# Nanobody design against a gammaproteobacterial six-bladed beta-propeller

The target is a six-bladed beta-propeller from Gammaproteobacteria.

Target sequence: MGRGPFGVNIFGPFKGWFTTVNSVAVGPQGNVFAADFYNDRIQKFDAEGDYLTAFAPDNVGGPGHTETTVAVAADGTVFSANFKGNRVERWQRP

Starting nanobody, numbered sequentially along the chain: QVQLVESGGGLVQAGGSLRLSCAASESLSSLDSVGWFRQAPGPEREFVATIDLEDGDTYYRNSVKGRFTISRDNAKNTVYLQMNNMKPEDTAVYYCAAPRRGRPPSREGIDYWGQGTQVTVSS

Here is the predicted structure of the unmutated complex.
């Protein structure tokens, strides 16, 4: 099980913890992707809330955080907005 | 209670390297994760790097990726931060910190903190 069950406020940069979650999306198999806004990453959980993995938008567009939002297509492809980089990034089955 | 003690801070020229150590009073197996944080005058404390002690996964603040490496030595109950290609903006007091293992739901911060070690980068 991950370190942060759903519905619990766990503030910080550790695995399964968050620093401002500004976007979530659910994939076709029930996996949950959370844009962990001030930790510069998207974290992936299974439907039970167990941590699976994380990935980070490209660190482009200057200093500061890599703010992002997330969406998931029907085939499981994940798209993320990279605010400072002015682009959309695509993740195949992350 | 776990006590954490940082060491290895000091003065370094821009472009130089330092290695910080975080010695734990108990086995690292009693912790799930350890992180490095830093506090410069004025700005709030910010995370630098974290390591998951179960699987070894690491995570870095974007501004230090490629320059800093977090690691551990279980035999010495110590977590390290290798800081390369240092810049003046890396100047801060560096702290290691760890949440209590199996951390219950909480709105509080991280349970265990060291006292900090000063790192100063001059040009």
């Amino acid at each position: 099980m991950g370190r942060g069950p759903f519905g619990v406020n766990i503030f910080g940069p550790f695995k399964g913890w968050f620093t401002t979650v500004n976007s979530v999306a659910v994939g076709p198999q029930g996996n949950v992707f959370a844009a962990d806004f001030y930790n510069d990453r998207i974290q992936k959980f299974d439907a039970e809330g167990d941590y699976l993995t994380a990935f980070a938008p490209d660190n482009v567009g200057g200093p500061g955080h890599t703010e992002t939002t997330v969406a998931v297509a029907a085939d499981g492809t994940v798209f993320s907005a990279n605010f400072k980089g002015n682009r959309v990034e695509r993740w195949q089955r992350p | 209670q776990v006590q954490l003690v940082e060491s290895g801070g000091g003065l370094v020229q821009a472009g130089g390297s330092l290695r910080l150590s975080c010695a734990a009073s108990e086995s690292l197996s009693s912790l799930d994760s350890v992180g490095w944080f830093r506090q410069a005058p004025g700005p709030e404390r910010e995370f630098v790097a974290t390591i998951d002690l179960e699987d070894g996964d690491t995570y870095y603040r974007n501004s230090v990726k490629g320059r800093f490496t977090i690691s551990r030595d279980n035999a010495k109950n110590t977590v390290y931060l290798q800081m390369n290609n240092m810049k003046p903006e890396d100047t801060a007091v560096y702290y290691c910190a760890a949440p209590r293992r199996g951390r219950p739901p909480s709105r509080e911060g991280i349970d265990y903190w060291g006292q900090g070690t000063q790192v100063t980068v001059s040009s």

All structures and binding effects described here come from computation rather than measurement.

## Step 1: glycine in place of Asp52

The binder's Asp52, in CDR2, forms salt bridges with the target's Arg3 and Lys15 and rests against the lysine. If glycine takes its place, the complex is predicted to form far less readily than with the starting design, which remains the current lead. No reliable binding pose emerges. Glycine removes the charge and loosens the backbone, and either could be costly.

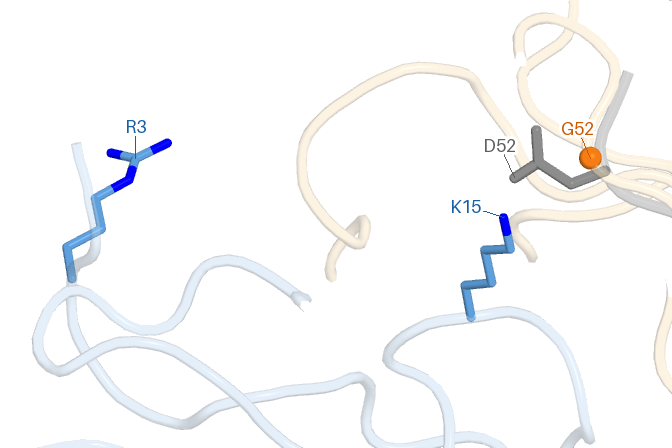
Glycine (orange) in place of the binder's Asp52 (gray), with the target's Arg3 and Lys15 in blue. In every panel, a dashed line is a polar contact in that particular model; some don't hold up in repeat predictions, and the text doesn't count them.

## Step 2: glycine in place of Asp32

The binder's Asp32, in CDR1, only grazes the target's Arg3. The glycine variant is expected to bind about as well as the current lead, which stays unchanged. Gly32 has no lasting contact with the target, so this peripheral aspartate apparently contributes little.

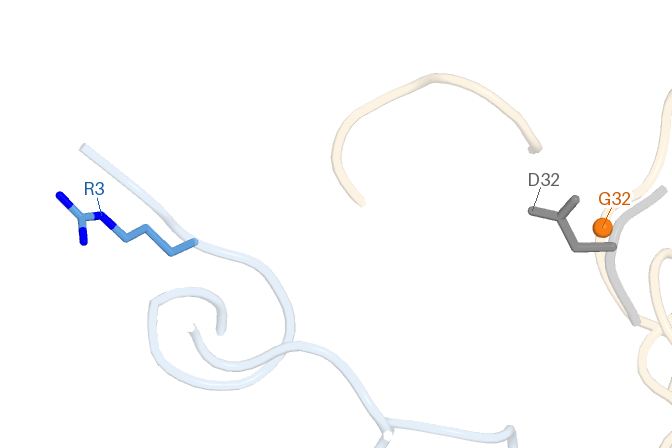
Glycine in place of Asp32, with the target's Arg3.

## Step 3: tryptophan in place of Asp52

This step returns to the binder's Asp52 and its salt bridges to the target's Arg3 and Lys15. With tryptophan there, the complex is expected to form much less readily, and the current lead stands. The variant has no dependable pose. Since the smallest and largest residues both fare badly, the missing carboxylate is the simplest shared explanation.

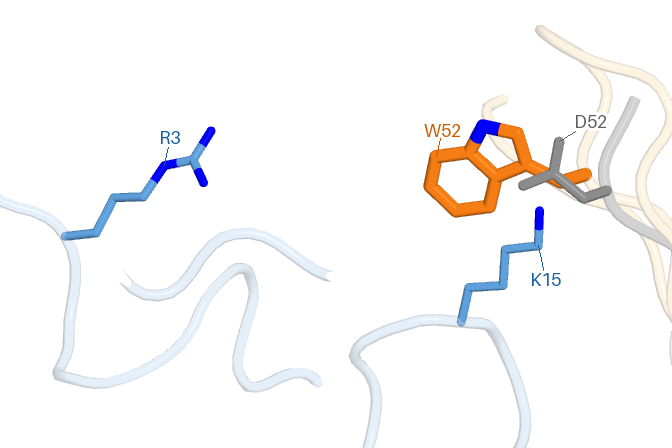
Tryptophan in place of Asp52, with the target's Arg3 and Lys15.

## Step 4: phenylalanine in place of Pro105

The binder's Pro105, in CDR3, lies against the target's Val8. If it becomes phenylalanine, the complex is predicted to form far less readily, so proline stays. The modelled placement on the target becomes uncertain. Proline may hold the loop in shape, or the aromatic ring may simply be too large.

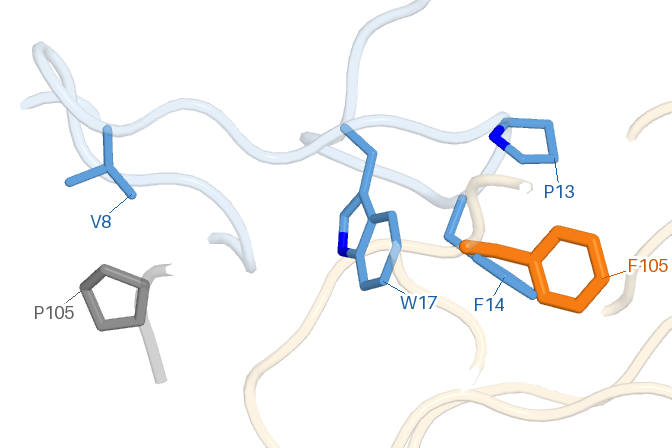
Phenylalanine in place of Pro105, overlaid on the earlier pose, with the target's Val8, Pro13, Phe14 and Trp17.

## Step 5: alanine in place of Asp55

The binder's Asp55, in CDR2, makes a salt bridge with the target's Lys15. The alanine variant is predicted to bind far less avidly than the current lead and is set aside. It finds no convincing pose. Although the binder's Asp52 and Asp57 also pair with this lysine, they seem unable to make up for the loss.

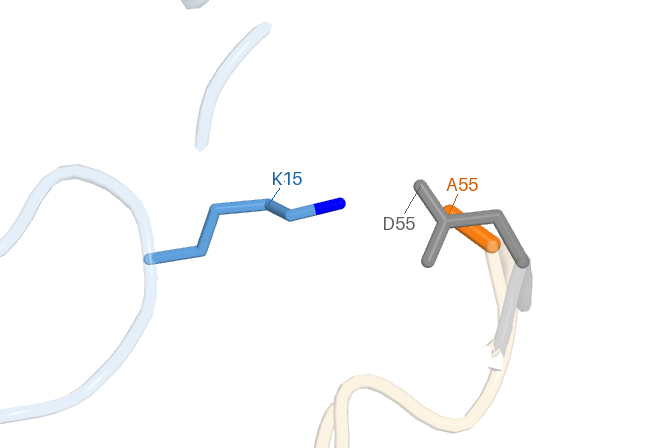
Alanine in place of Asp55, overlaid on the earlier pose, with the target's Lys15.

## Step 6: phenylalanine in place of Tyr59

The binder's Tyr59, in CDR2, hydrogen-bonds to the backbone of the target's Asn39 and Asp40 and leans on its Arg41. Upon substitution with phenylalanine, the complex is predicted to form more readily, and this variant becomes the current lead. The hydrogen bonds disappear, while the ring sits against the target's Asn39 and Arg41. Burying a hydroxyl means stripping away its water, and those bonds may not have repaid that cost.

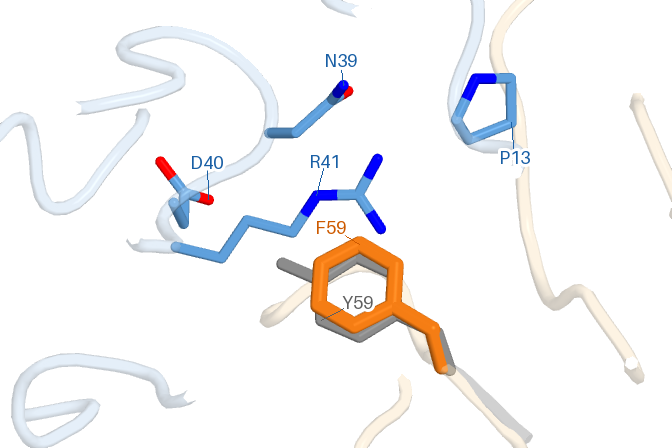
Phenylalanine in place of Tyr59, with the target's Pro13, Asn39, Asp40 and Arg41.

## Step 7: tryptophan in place of Asp55

In the current lead, the binder's Asp55 pairs with the target's Lys15. If tryptophan replaces it, the complex is expected to form much less readily, so the aspartate is kept. No trustworthy pose is found. As with alanine, the negative charge is gone, which suggests that extra surface cannot stand in for the salt bridge.

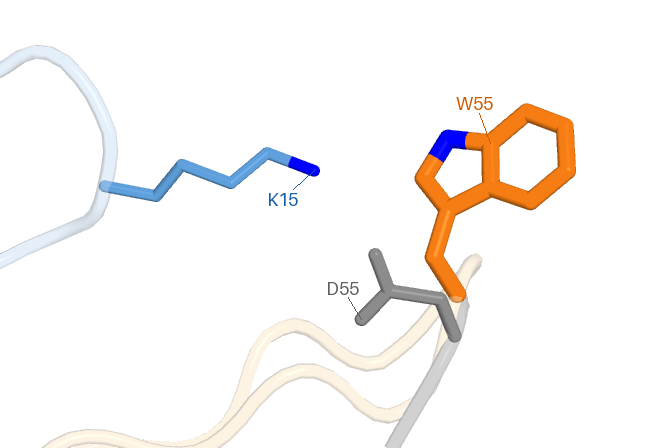
Tryptophan in place of Asp55, with the target's Lys15.

## Step 8: asparagine in place of Arg107

The binder's Arg107, in CDR3, rests on the target's Asn9. The asparagine variant is expected to bind about as avidly as the current lead and is not carried forward. Asn107 merely brushes the target's Asn9 and Ile10. Arginine's length and charge seem to matter little in this design.

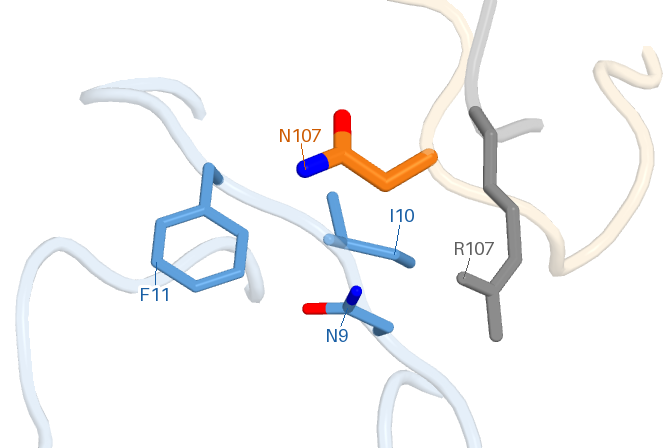
Asparagine in place of Arg107, with the target's Asn9, Ile10 and Phe11.

## Step 9: tryptophan in place of Arg107

Tryptophan now replaces the same binder arginine beside the target's Asn9. Upon this substitution, the complex is predicted to form about as readily as before, and arginine stays. Trp107 makes only glancing contact with the target's Ile10. Three very different side chains perform alike, probably because none is closely enclosed by the target.

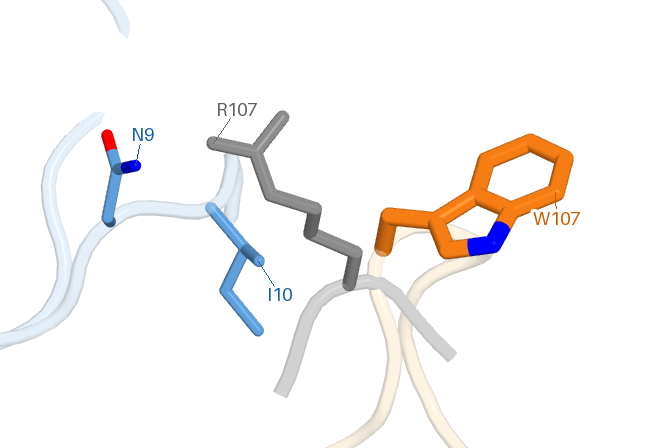
Tryptophan in place of Arg107, with the target's Asn9 and Ile10.

## Step 10: tyrosine in place of Ser106

The binder's Ser106, in CDR3, has no consistent contact with the target. If it becomes tyrosine, the complex is predicted to form more readily, and the substitution joins Phe59 in the current lead. Tyr106 lies against the target's Asn9. The neighbouring binder residue Arg107 also gains a backbone hydrogen bond to Asn9 and contacts with the target's Ile10 and Trp17. The ring plausibly helps both by covering more surface and by settling the loop against the target.

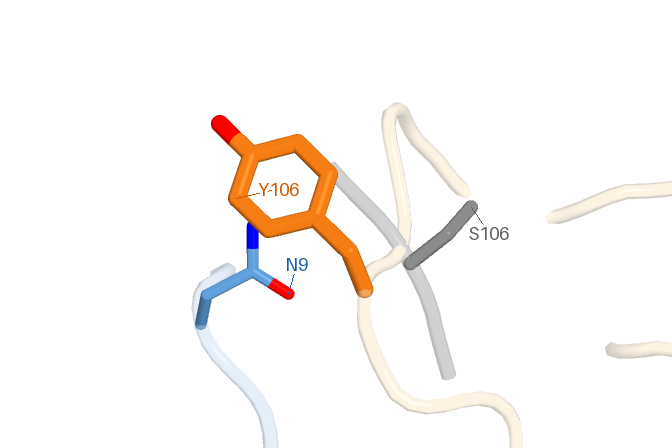
Tyrosine in place of Ser106, with the target's Asn9.

## Step 11: leucine in place of Ile110

The binder's Ile110, in CDR3, nestles against the target's Phe14 and Trp17. The leucine variant is predicted to bind far less avidly than the current lead, so isoleucine is retained. Leu110 leaves both rings and just skims the target's Ile10. Two hydrogen bonds are also lost, from the binder's Asn62 to the target's Asp40 and from the binder's Arg107 backbone to the target's Asn9. Leucine is the same size as isoleucine but branches farther from the backbone, so shape appears to matter beyond hydrophobicity.

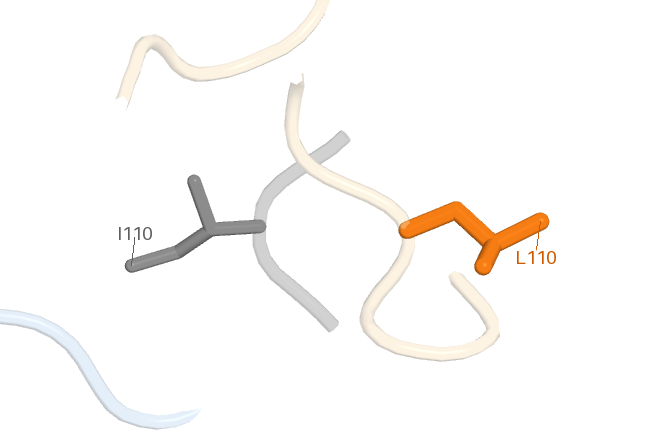
Leucine in place of Ile110, with the old binder overlaid on the new pose and no target residue near enough to draw.

## Step 12: glutamate in place of Ser33

The binder's Ser33, in CDR1, touches the target's Phe14. With glutamate there, the complex is expected to form more readily, and this variant takes over as the current lead. Glu33 keeps the Phe14 contact, reaches the target's Lys15 and hydrogen-bonds to its backbone. The binder's Phe59 also gains contact with the target's Pro13. No new salt bridge appears, so the benefit probably comes from the longer reach and the hydrogen bond.

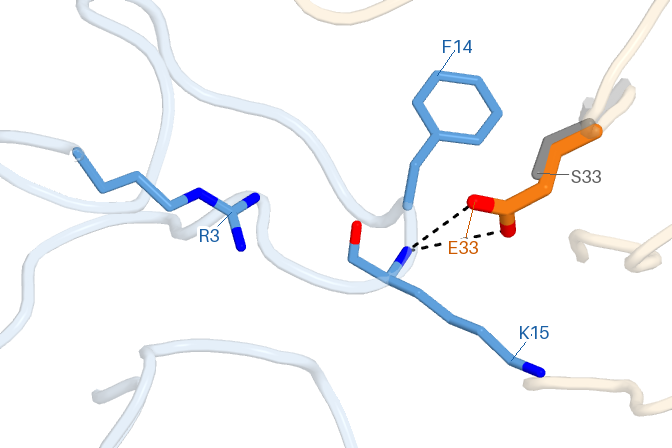
Glutamate in place of Ser33, with the target's Arg3, Phe14 and Lys15.

## Step 13: tyrosine in place of Thr50

The binder's Thr50, in CDR2, sits against the target's Pro13 and Phe14. If tyrosine takes its place, the complex is predicted to form far less readily, and the current lead is unchanged. The variant has no well-defined pose. A large ring probably crowds the space these two target residues occupy.

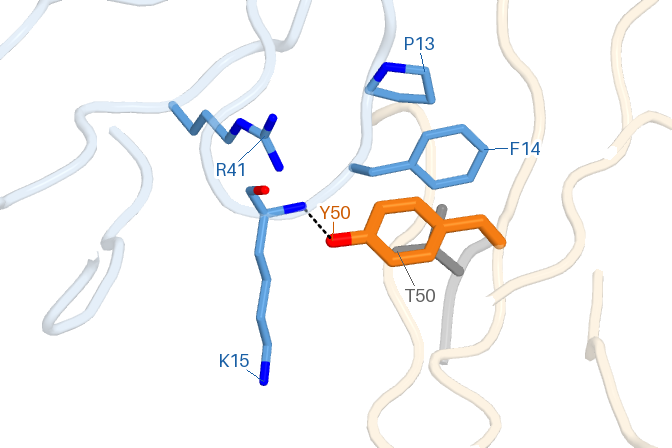
Tyrosine in place of Thr50, with the target's Pro13, Phe14, Lys15 and Arg41.

## Step 14: tryptophan in place of Arg103

The binder's Arg103, in CDR3, touches the target's Trp17 in the starting design but has no persistent contact in the current lead. The tryptophan variant is predicted to bind less avidly and is not adopted. Trp103 does reach the target's Gly4, Pro5 and Ile10, so the contacts do not explain the decline.

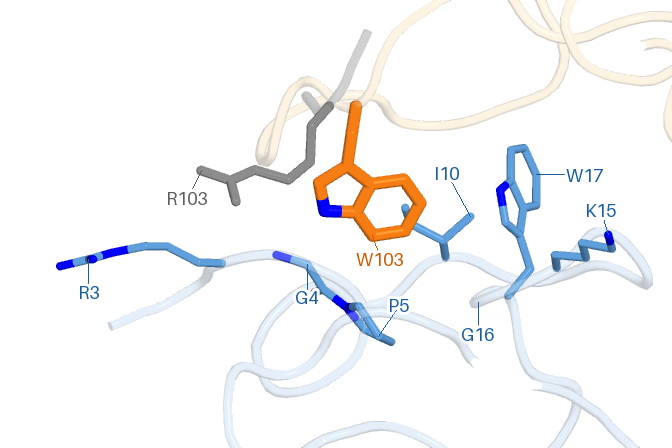
Tryptophan in place of Arg103, with target residues including Gly4, Pro5, Ile10 and Trp17.

## Step 15: lysine in place of Gly35

The binder's Gly35, in CDR1, makes faint contact with the target's Phe14. Upon substitution with lysine, the complex is predicted to form much less readily, so glycine remains. No credible pose results. The absence of a side chain may be what leaves room for the target's ring, and lysine would put both bulk and charge into a nonpolar space.

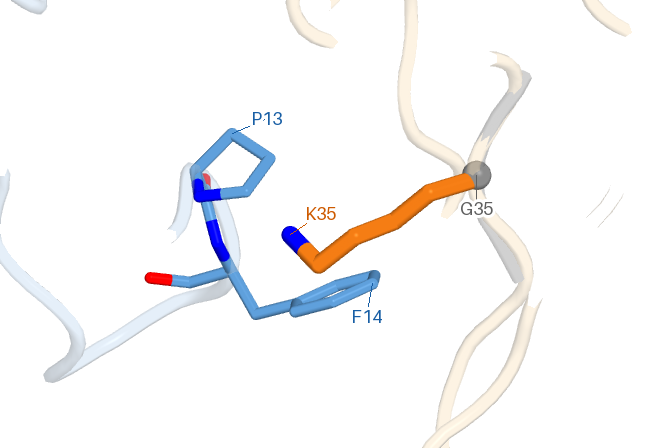
Lysine in place of Gly35, overlaid on the earlier pose, with the target's Pro13 and Phe14.

## Step 16: valine in place of Pro99

The binder's Pro99, in CDR3, lies against the target's Phe14 and Trp17. If it becomes valine, the complex is expected to form far less readily, and proline is kept. Val99 still touches both rings, but the binder's Arg107 loses its contacts with the target's Ile10 and Trp17. This suggests that proline's rigid backbone helps position the rest of the loop.

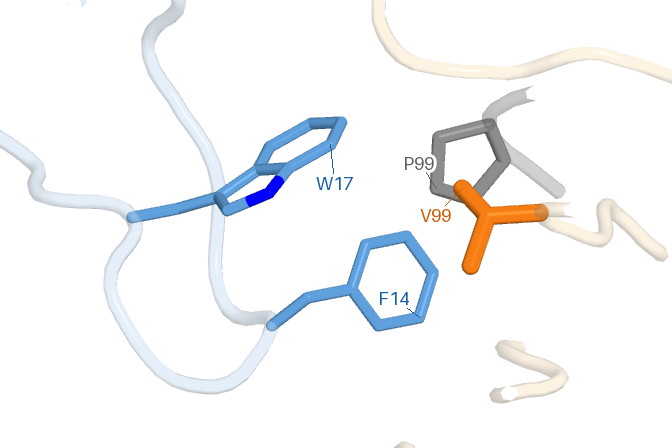
Valine in place of Pro99, with the target's Phe14 and Trp17.

## The final design and what the target favors

The best design carries glutamate in place of Ser33, phenylalanine in place of Tyr59 and tyrosine in place of Ser106. It is predicted to bind far better than the starting nanobody, and its interface is modelled with confidence.

Final sequence: QVQLVESGGGLVQAGGSLRLSCAASESLSSLDEVGWFRQAPGPEREFVATIDLEDGDTFYRNSVKGRFTISRDNAKNTVYLQMNNMKPEDTAVYYCAAPRRGRPPYREGIDYWGQGTQVTVSS

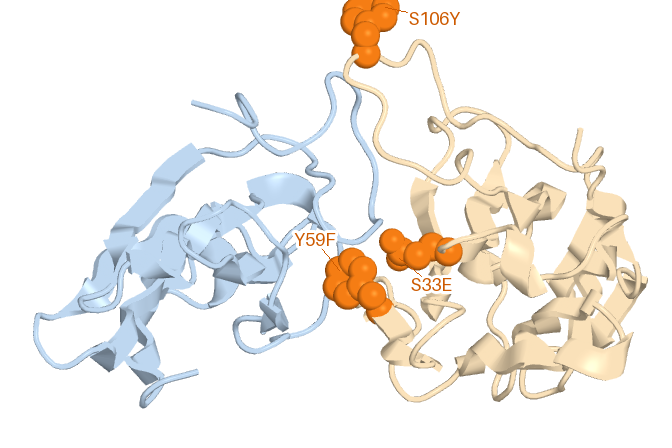
The whole final complex, with the target in pale blue, the binder in pale orange and the substituted side chains as orange spheres.

The predictions favor an acidic cluster around the target's Lys15, formed by the binder's Asp52, Asp55 and Asp57, with Glu33 reaching the lysine's backbone. They also favor a close, largely nonpolar fit around the target's Pro13, Phe14 and Trp17. The binder supplies this through framework residues Phe37 and Phe47, a compact Thr50, Pro99 and a beta-branched Ile110, with Gly35 apparently leaving room.

Aromatic rings are favored at two binder positions: phenylalanine at 59, against the target's Pro13, Asn39 and Arg41, and tyrosine at 106, against its Asn9. The binder's Asn62, never varied, touches the target's Asp40 and hydrogen-bonds to its Asn59 and Thr66. Binder positions 32 and 107 seem tolerant, though 107 was varied only before Tyr106 brought it further contacts.

The predictions argue against removing the binder's charge at 52 or 55, adding bulk at 35 or 50, replacing the prolines at 99 or 105, or putting leucine at 110. Tryptophan at 103 is also disfavored, a reminder that extra contacts alone need not improve predicted binding.